# Designing a minibinder for a Nocardioides TetR/AcrR family regulator

The target is a TetR/AcrR family transcriptional regulator C-terminal domain-containing protein from Nocardioides.

Target sequence: MAAVRHRRGDVVAKAVEVLDTYGLADLTMRRLASELDVRPSALYHHFTNKQYLLAAVADELLERSLKPVEDGPWDARLTAAATGLRESLLAWRDGAELVATVHAFGLGAEKVDDHVAVTLEDSGLNEALRRVVTRTVLHYVFGHATAEQTHLQAASAGALESGDDMSWGAGQEFTAGLALVVDGVRARVSTLA

Starting binder: MSEERKQKIIEALMKEQQEYFEAYEALEKQPDADEEILEEMEEGMDEMDELEDKILAYLFSSS

Backbone model:
């Protein structure tokens, strides 16, 4: 099968299709090789292991779905950045789990750090505090989005009783929790002035 | 566990996966390569990926 070759970008694109169609658990090197009609060895030429593949997939999801934040006051921009990140993660099947995991391992998805951190450049916070706020916001977004997708998966599989209140506007709960975090940051900025 | 120690464990795992793949390539290039052995080595690659998933989950699950 040496006659069939795929570029790295083609492999990543197919992996995104497998992820969004079948889910993260079905995204393996063997399954991906089958989808591309190649032997698994062809994929290992591009990616030393599955984790490097998953990191590339996470980066691709963000590239496709994470939009720049519009101009505005730093706190409105922080809110918009976190909200937009949540929407980006939820746009893909198992996207929150994939991106959060890859980011936690230090393998990729570092774009999310800058996406949040740049909103704080006009806040008056020093660099150390900006890093803490960035991490706090990211942990909140990842934790909330992952929990949302896990609950939706459980409901789809019939693991939850009909009428469970996770449909209580998970987005409204996210927004309320984010407001608490942003209020805390705003209060801290006020004490520095 | 220190982040430095976690990184060393990850690097050791990556090195072993690379060496395993190089051995696979050496065997695959033989004109009379045994397809059953190659398929078994491909299963080994999957098993190494699955084990790595578990190890990474362990390394990053504790606070």
């Amino acid at each position: 099968m040496a006659a069939v070759r795929h570029r790295r970008g083609d492999v990543v694109a197919k992996a995104v299709e497998v992820l969004d169609t079948y889910g993260l658990a079905d995204l393996t090197m063997r399954r991906l090789a089958s989808e591309l009609d190649v032997r698994p060895s062809a994929l290992y030429h591009h990616f030393t292991n599955k984790q490097y593949l998953l990191a590339a997939v996470a980066d691709e999801l963000l590239e496709r779905s994470l939009k720049p934040v519009e101009d505005g006051p730093w706190d409105a921009r922080l809110t918009a950045a976190a909200t937009g990140l949540r929407e980006s993660l939820l746009a893909w099947r198992d996207g929150a789990e994939l991106v959060a995991t890859v980011h936690a391992f230090g393998l990729g998805a570092e774009k999310v750090d800058d996406h949040v951190a740049v909103t704080l450049e006009d806040s008056g916070l020093n660099e150390a505090l900006r890093r803490v706020v960035t991490r706090t916001v990211l942990h909140y977004v990842f934790g909330h989005a992952t929990a949302e997708q896990t609950h939706l998966q459980a409901a789809s599989a019939g693991a939850l009783e009909s009428g469970d209140d996770m449909s209580w506007g998970a987005g409204q709960e996210f927004t309320a929790g984010l407001a608490l975090v942003v209020d805390g940051v705003r209060a801290r900025v006020s004490t520095l002035a | 566990m220190s982040e430095e120690r976690k990184q060393k464990i990850i690097e050791a795992l990556m090195k072993e996966q690379q060496e395993y793949f190089e051995a696979y390539e050496a065997l695959e290039k033989q004109p009379d390569a045994d397809e059953e052995i190659l398929e078994e080595m491909e299963e080994g690659m999957d098993e190494m990926d699955e084990l790595e998933d578990k190890i990474l989950a362990y390394l990053f699950s504790s606070s």

All structures and binding outcomes here are computational predictions, and none has been measured.

## Trial 1

Mutating the binder from M to E at position 14, E to L at position 52 and D to G at position 53 makes predicted binding much stronger. On the binder's first helix, M14 lies against target N49 and Y52, whereas E14 hydrogen-bonds to Y52. On the second, L52 trades a hydrogen bond to target N49 for nonpolar contact with it and stays against Q51. G53 gives up a salt bridge to target K50 and a hydrogen bond to Q51, while binder E43 and D46 newly engage target R30. The binder may be settling into a better fit, though no single mutation can be credited. This design becomes the parent.

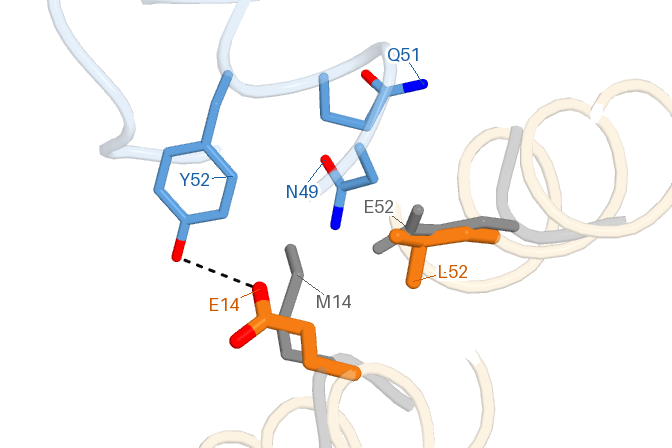
M to E at position 14 and E to L at position 52, by target N49, Q51 and Y52, with old side chains gray, new ones orange and target residues blue. Throughout, dashed lines are the polar contacts of just the one model drawn; some don't hold up in repeat predictions, and the text doesn't count them.

## Trial 2

Introduced into the parent, E to D at position 35 and L to K at position 52 are a large setback for predicted binding. D35 keeps the salt bridge to target R39, but K52 loses touch with target N49, and binder Y24 loses a hydrogen bond to R39. A positive charge so near target K50 may be unwelcome, although the shorter acid could also contribute. The parent stays.

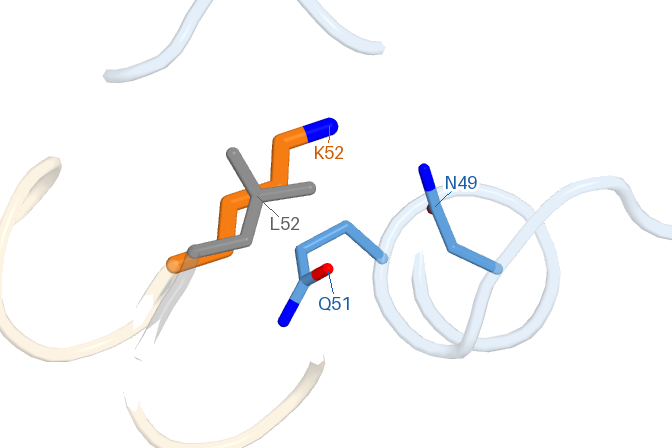
L to K at position 52, with target N49 and Q51.

## Trial 3

Carrying E to I at position 42 and L to V at position 56, the binder is expected to attach far less firmly. No reliable bound arrangement emerges. In the parent, E42 pairs with target R39 and touches P40, while L56 rests against target Q51 and F105. Isoleucine cannot form the salt bridge, valine has less reach, and both suit helices less well, so either could be responsible. Neither is kept.

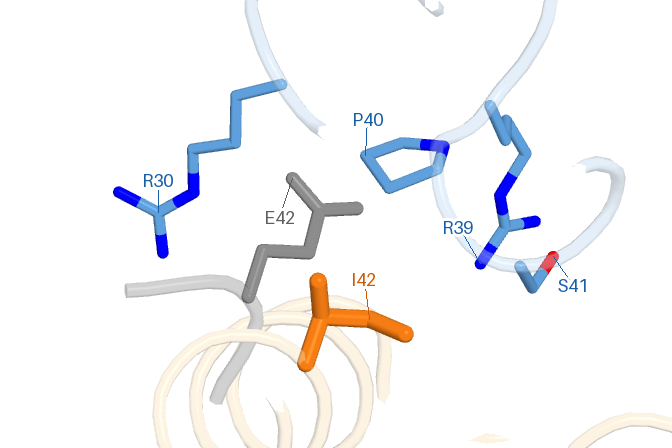
E to I at position 42, with target R30, R39, P40 and S41.

## Trial 4

Mutating Y to A at position 20 and A to W at position 57 makes computed binding weaker. Position 20 has no consistent contact with the target either way, and W57 only grazes target F105, as alanine does. Near target R39, binder E28 gains a contact and binder Y24 loses its hydrogen bond. These shifts do not clearly explain the decline, and the parent is retained.

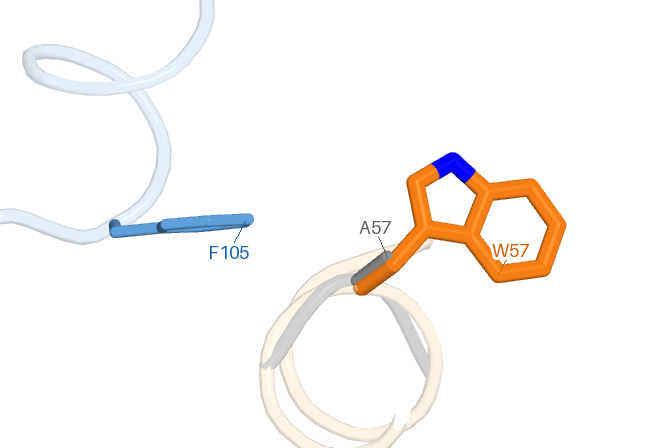
A to W at position 57, with target F105.

## Trial 5

Together, D to N at position 46, D to E at position 49 and F to L at position 60 are a major setback for predicted binding. The variant cannot be placed on the target with confidence. In the parent, D46 forms a salt bridge with target R30, D49 hydrogen-bonds to target Y44 and the backbone of K50, and F60 meets target F105. Losing a charge, lengthening a closely fitted acid and removing an aromatic ring are all plausible causes. The mutations are discarded.

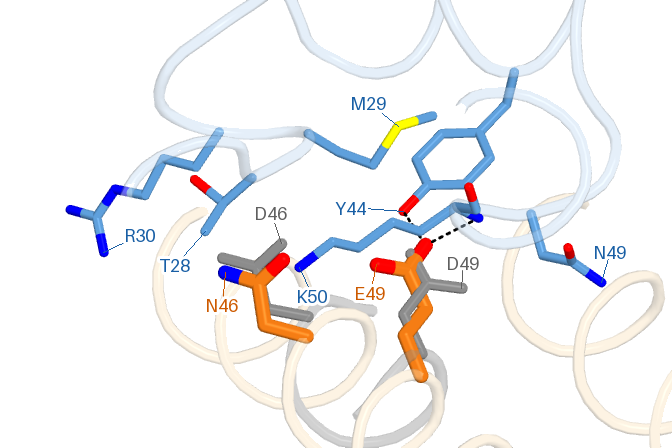
D to E at position 49 and D to N at position 46, with target T28, M29, R30, Y44, N49 and K50.

## Trial 6

With Q to S at position 17 and E to A at position 28, the binder is predicted to attach less firmly. Q17 hydrogen-bonds to target N49, and E28 forms a salt bridge with target R39 and a hydrogen bond with S41. Neither short replacement holds a contact, which probably accounts for the loss. The parent stands.

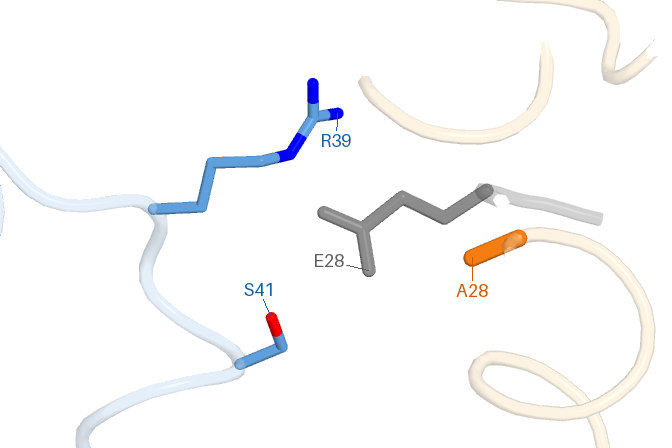
E to A at position 28, with target R39 and S41.

## Trial 7

Mutating L to R at position 56 makes predicted binding essentially no different. Arginine keeps leucine's contacts with target Q51 and F105 and extends to L107, presumably using its long hydrocarbon stem. Elsewhere, binder Y24 loses its hydrogen bond to target R39, and binder E43 its salt bridge to R30. Gains and losses may cancel, and the parent keeps leucine.

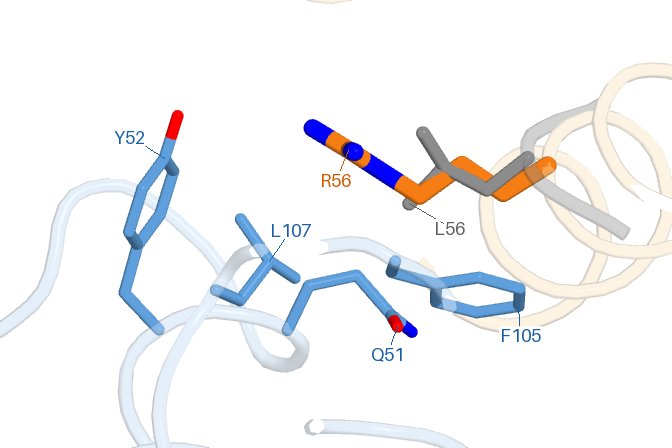
L to R at position 56, with target Q51, Y52, F105 and L107.

## Trial 8

Introduced together, E to T at position 42, M to R at position 45 and L to E at position 56 are a severe setback for modelled binding. No dependable complex is predicted. The mutations remove the acid facing target R39 and put charges where binder M45 meets target Y44 and binder L56 meets target F105. Any of these could be costly, and none is carried forward.

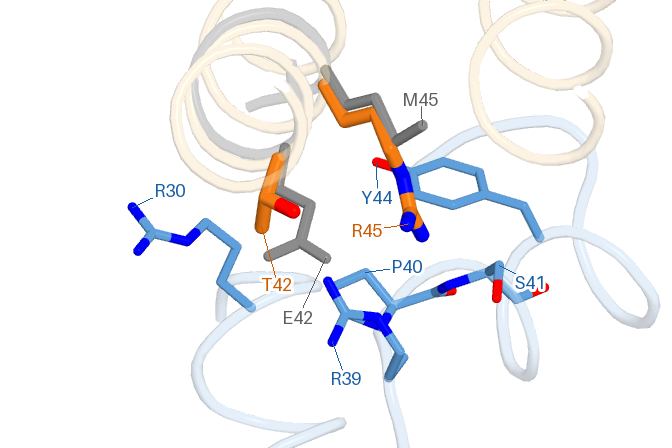
E to T at position 42 and M to R at position 45, overlaid on the parent's pose, with target R30, R39, P40, S41 and Y44.

## Trial 9

Carrying F to V at position 21, the binder is expected to attach more firmly. Phenylalanine spreads across target S41, Y44 and H45, while valine touches only Y44. Yet binder E25 now rests against target S41, and binder E42 and E43 against target R30. The bulky ring may have been holding these surfaces apart, so that a smaller side chain lets its neighbours fit better. This design becomes the parent.

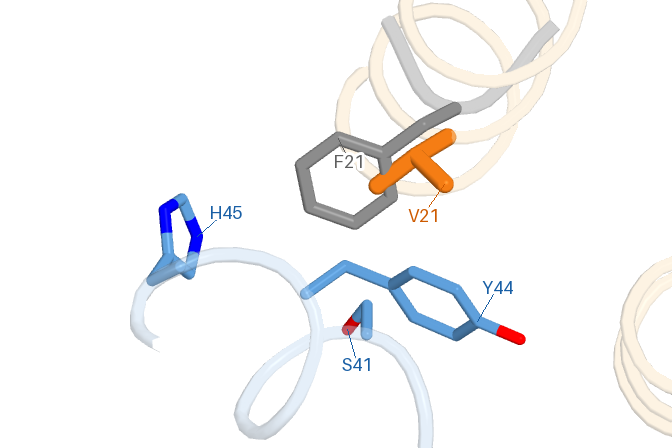
F to V at position 21, with target S41, Y44 and H45.

## Trial 10

Mutating M to L at position 45, L to F at position 51 and L to R at position 56 leaves predicted binding about the same. L45 preserves the contact with target Y44, binder position 51 remains outside the interface, and R56 again reaches target L107. Binder D46 gains a salt bridge to target R30 as binder E42 and E43 lose close contact with it. The contacts seem merely redistributed, and the parent is unchanged.

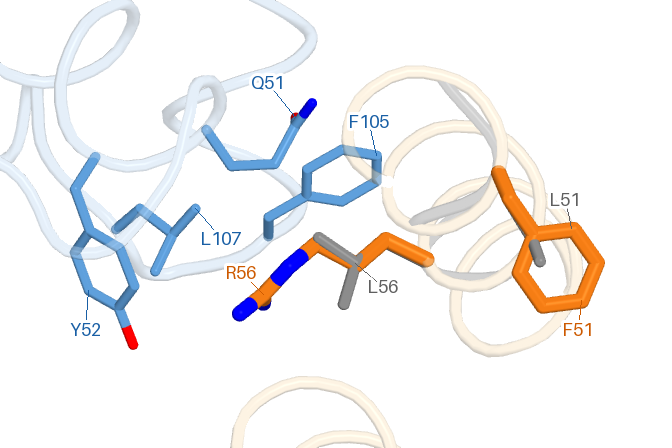
L to R at position 56 and L to F at position 51, with target Q51, Y52, F105 and L107.

## Trial 11

In combination, M to L at position 45, L to R at position 56 and A to M at position 57 are a neutral change for computed binding. L45 again meets target Y44, and R56 adds contact with target L107 and a hydrogen bond to Y52. M57 lies against target F105, which alanine only skims, but binder F60 loses that contact. One nonpolar partner for F105 may simply be replacing another. The parent remains.

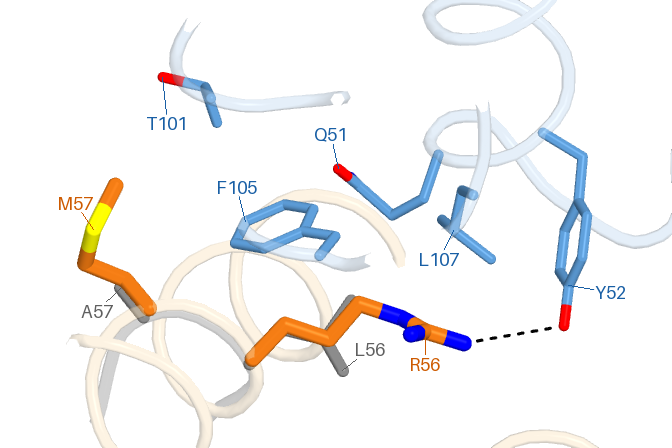
L to R at position 56 and A to M at position 57, with target Q51, Y52, T101, F105 and L107.

## Trial 12

With E to D at position 50, the binder is predicted to attach with about equal firmness. The shorter acid gives up a salt bridge to target K50 and only brushes that lysine, suggesting that this ion pair contributes little. The parent keeps glutamate.

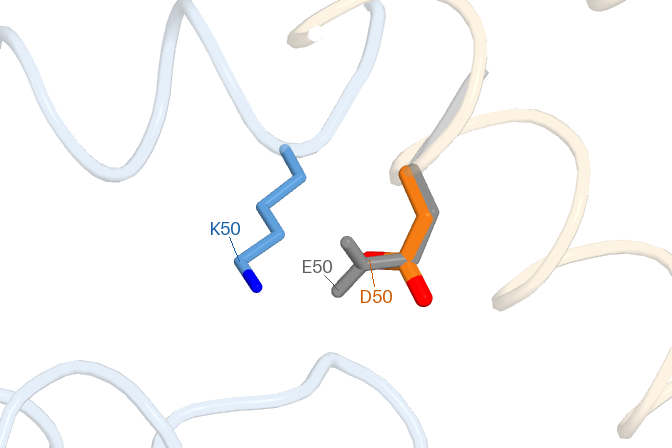
E to D at position 50, with target K50.

## Trial 13

Mutating E to D at position 14, D to E at position 46 and D to Q at position 49 makes predicted binding much weaker. The model finds no convincing placement for the variant. In the parent, E14 hydrogen-bonds to target Y52, D46 to the backbone of target R30, and D49 to target Y44 and the backbone of K50. Such bonds depend on precise reach, and each mutation alters side-chain length, with Q49 also losing the charge. Their effects cannot be separated, and all are dropped.

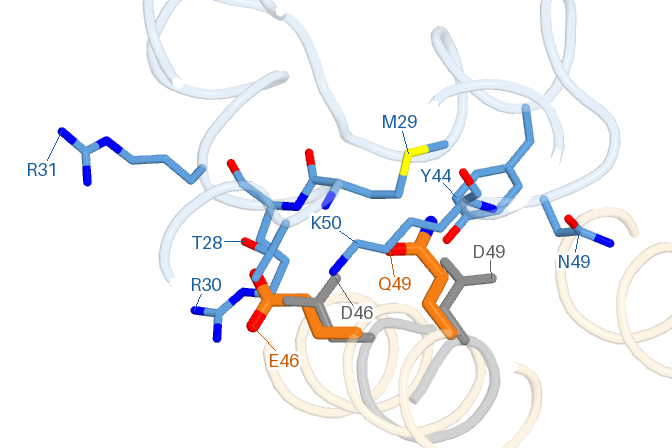
D to Q at position 49 and D to E at position 46, overlaid on the parent's pose, with target T28, M29, R30, R31, Y44, N49 and K50.

## Trial 14

Introduced into the parent, L to Y at position 56 and A to M at position 57 are an improvement for predicted binding. Y56 adds target L107 to leucine's contacts with Q51 and F105. M57 settles against F105, and this time binder F60 stays there too. Meanwhile, binder E14 takes over from Q17 in hydrogen-bonding to target N49. Fuller coverage of the nonpolar patch at F105 and L107 is a likely reason for the gain. Both mutations pass into the new parent.

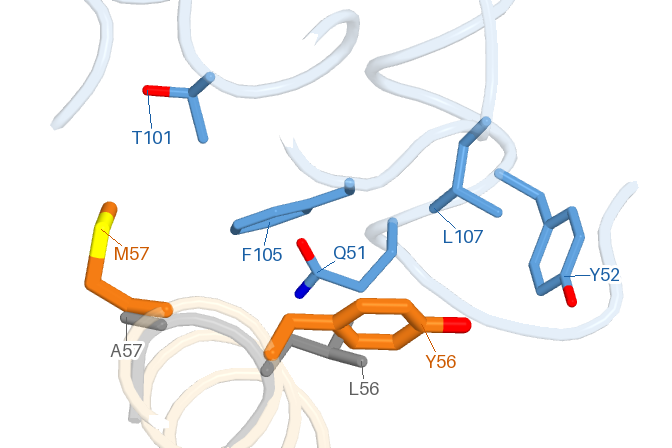
L to Y at position 56 and A to M at position 57, with target Q51, Y52, T101, F105 and L107.

## Trial 15

Carrying Y to R at position 56, the binder is expected to attach less firmly. Arginine touches the same target residues, Q51, F105 and L107, and adds a hydrogen bond to Y52, but binder F60 loses F105, as in trial 11. With M57 held constant, the comparison shows that tyrosine itself matters, perhaps because its flat ring fits the patch while leaving room for F60. The parent keeps tyrosine.

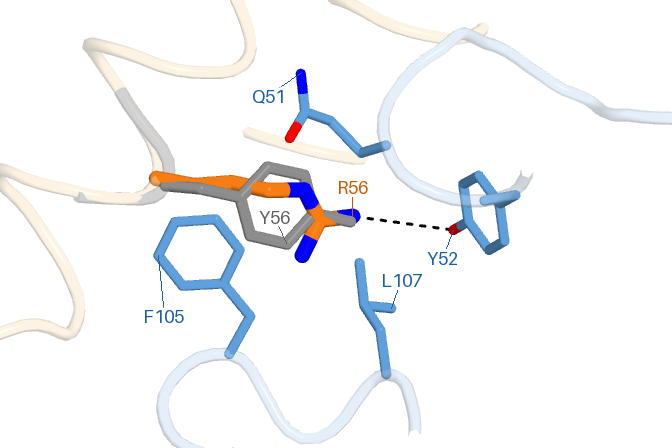
Y to R at position 56, with target Q51, Y52, F105 and L107.

## Trial 16

Mutating D to N at position 49 makes predicted binding far weaker. D49 hydrogen-bonds to target Y44 and the backbone of K50, and its own backbone bonds to target Q51. Asparagine, though nearly the same size, holds no consistent contact. Binder E14 also loses target Y52, and binder E43 loses contact with target R30. The charged carboxylate, a strong hydrogen-bond acceptor, appears to anchor the wider interface. The parent is retained.

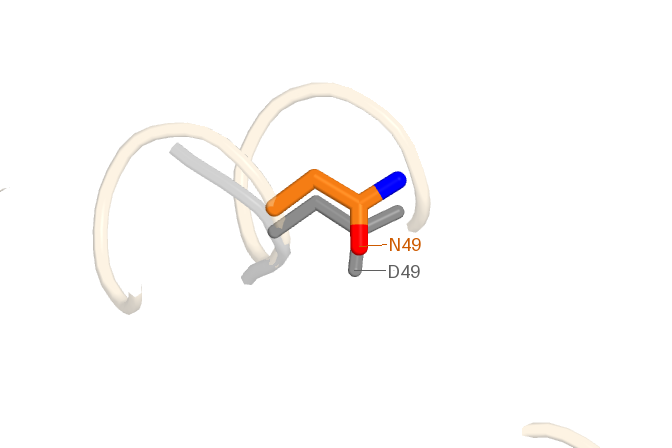
D to N at position 49, with the parent overlaid on the variant's pose and no target residue near enough to draw.

## The final design and what the target wants

The best design is that of trial 14, which combines the mutations of trials 1, 9 and 14. It has a confidently modelled interface and is predicted to bind far better than the starting binder.

Final binder: MSEERKQKIIEALEKEQQEYVEAYEALEKQPDADEEILEEMEEGMDEMDELLGKIYMYLFSSS

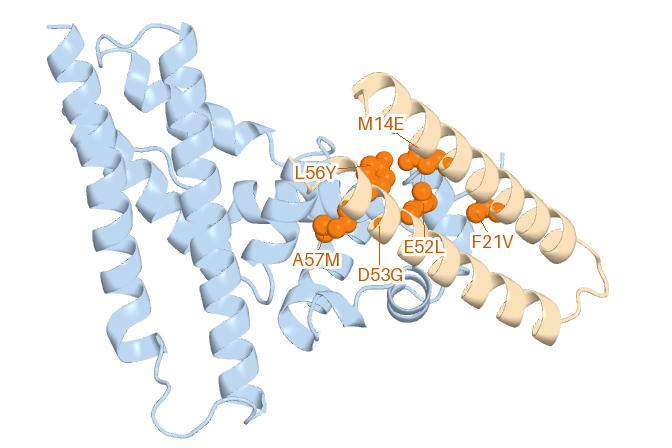
The whole final complex, with the target pale blue, the binder pale orange and the side chains that differ from the start as orange spheres.

Above all, the predictions favor aspartate at binder position 49, facing target Y44 and the backbone of K50. Asparagine alone causes a large predicted loss, and the variants carrying glutamate or glutamine there fare very poorly too, though alongside other mutations.

Around target Y44, they favor a compact valine over phenylalanine at binder position 21, and a nonpolar methionine or leucine at 45. For target F105 and L107, they favor tyrosine at binder position 56, supported by M57 and F60. Arginine at 56 only matches leucine.

The favored designs also face target R30 and R39 with acids at binder positions 28, 35, 42, 43 and 46. They meet target N49 and Y52 with binder E14, and carry L52 and G53 nearby. Evidence for these choices comes from combined mutations, so each is less certain. Binder positions 50 and 51 tolerate the conservative changes tried.

The predictions caution against altering D49 or restoring a bulky ring at 21 and, more tentatively, against removing the acids that face the target's arginines, placing lysine at 52 or putting a charge at 45.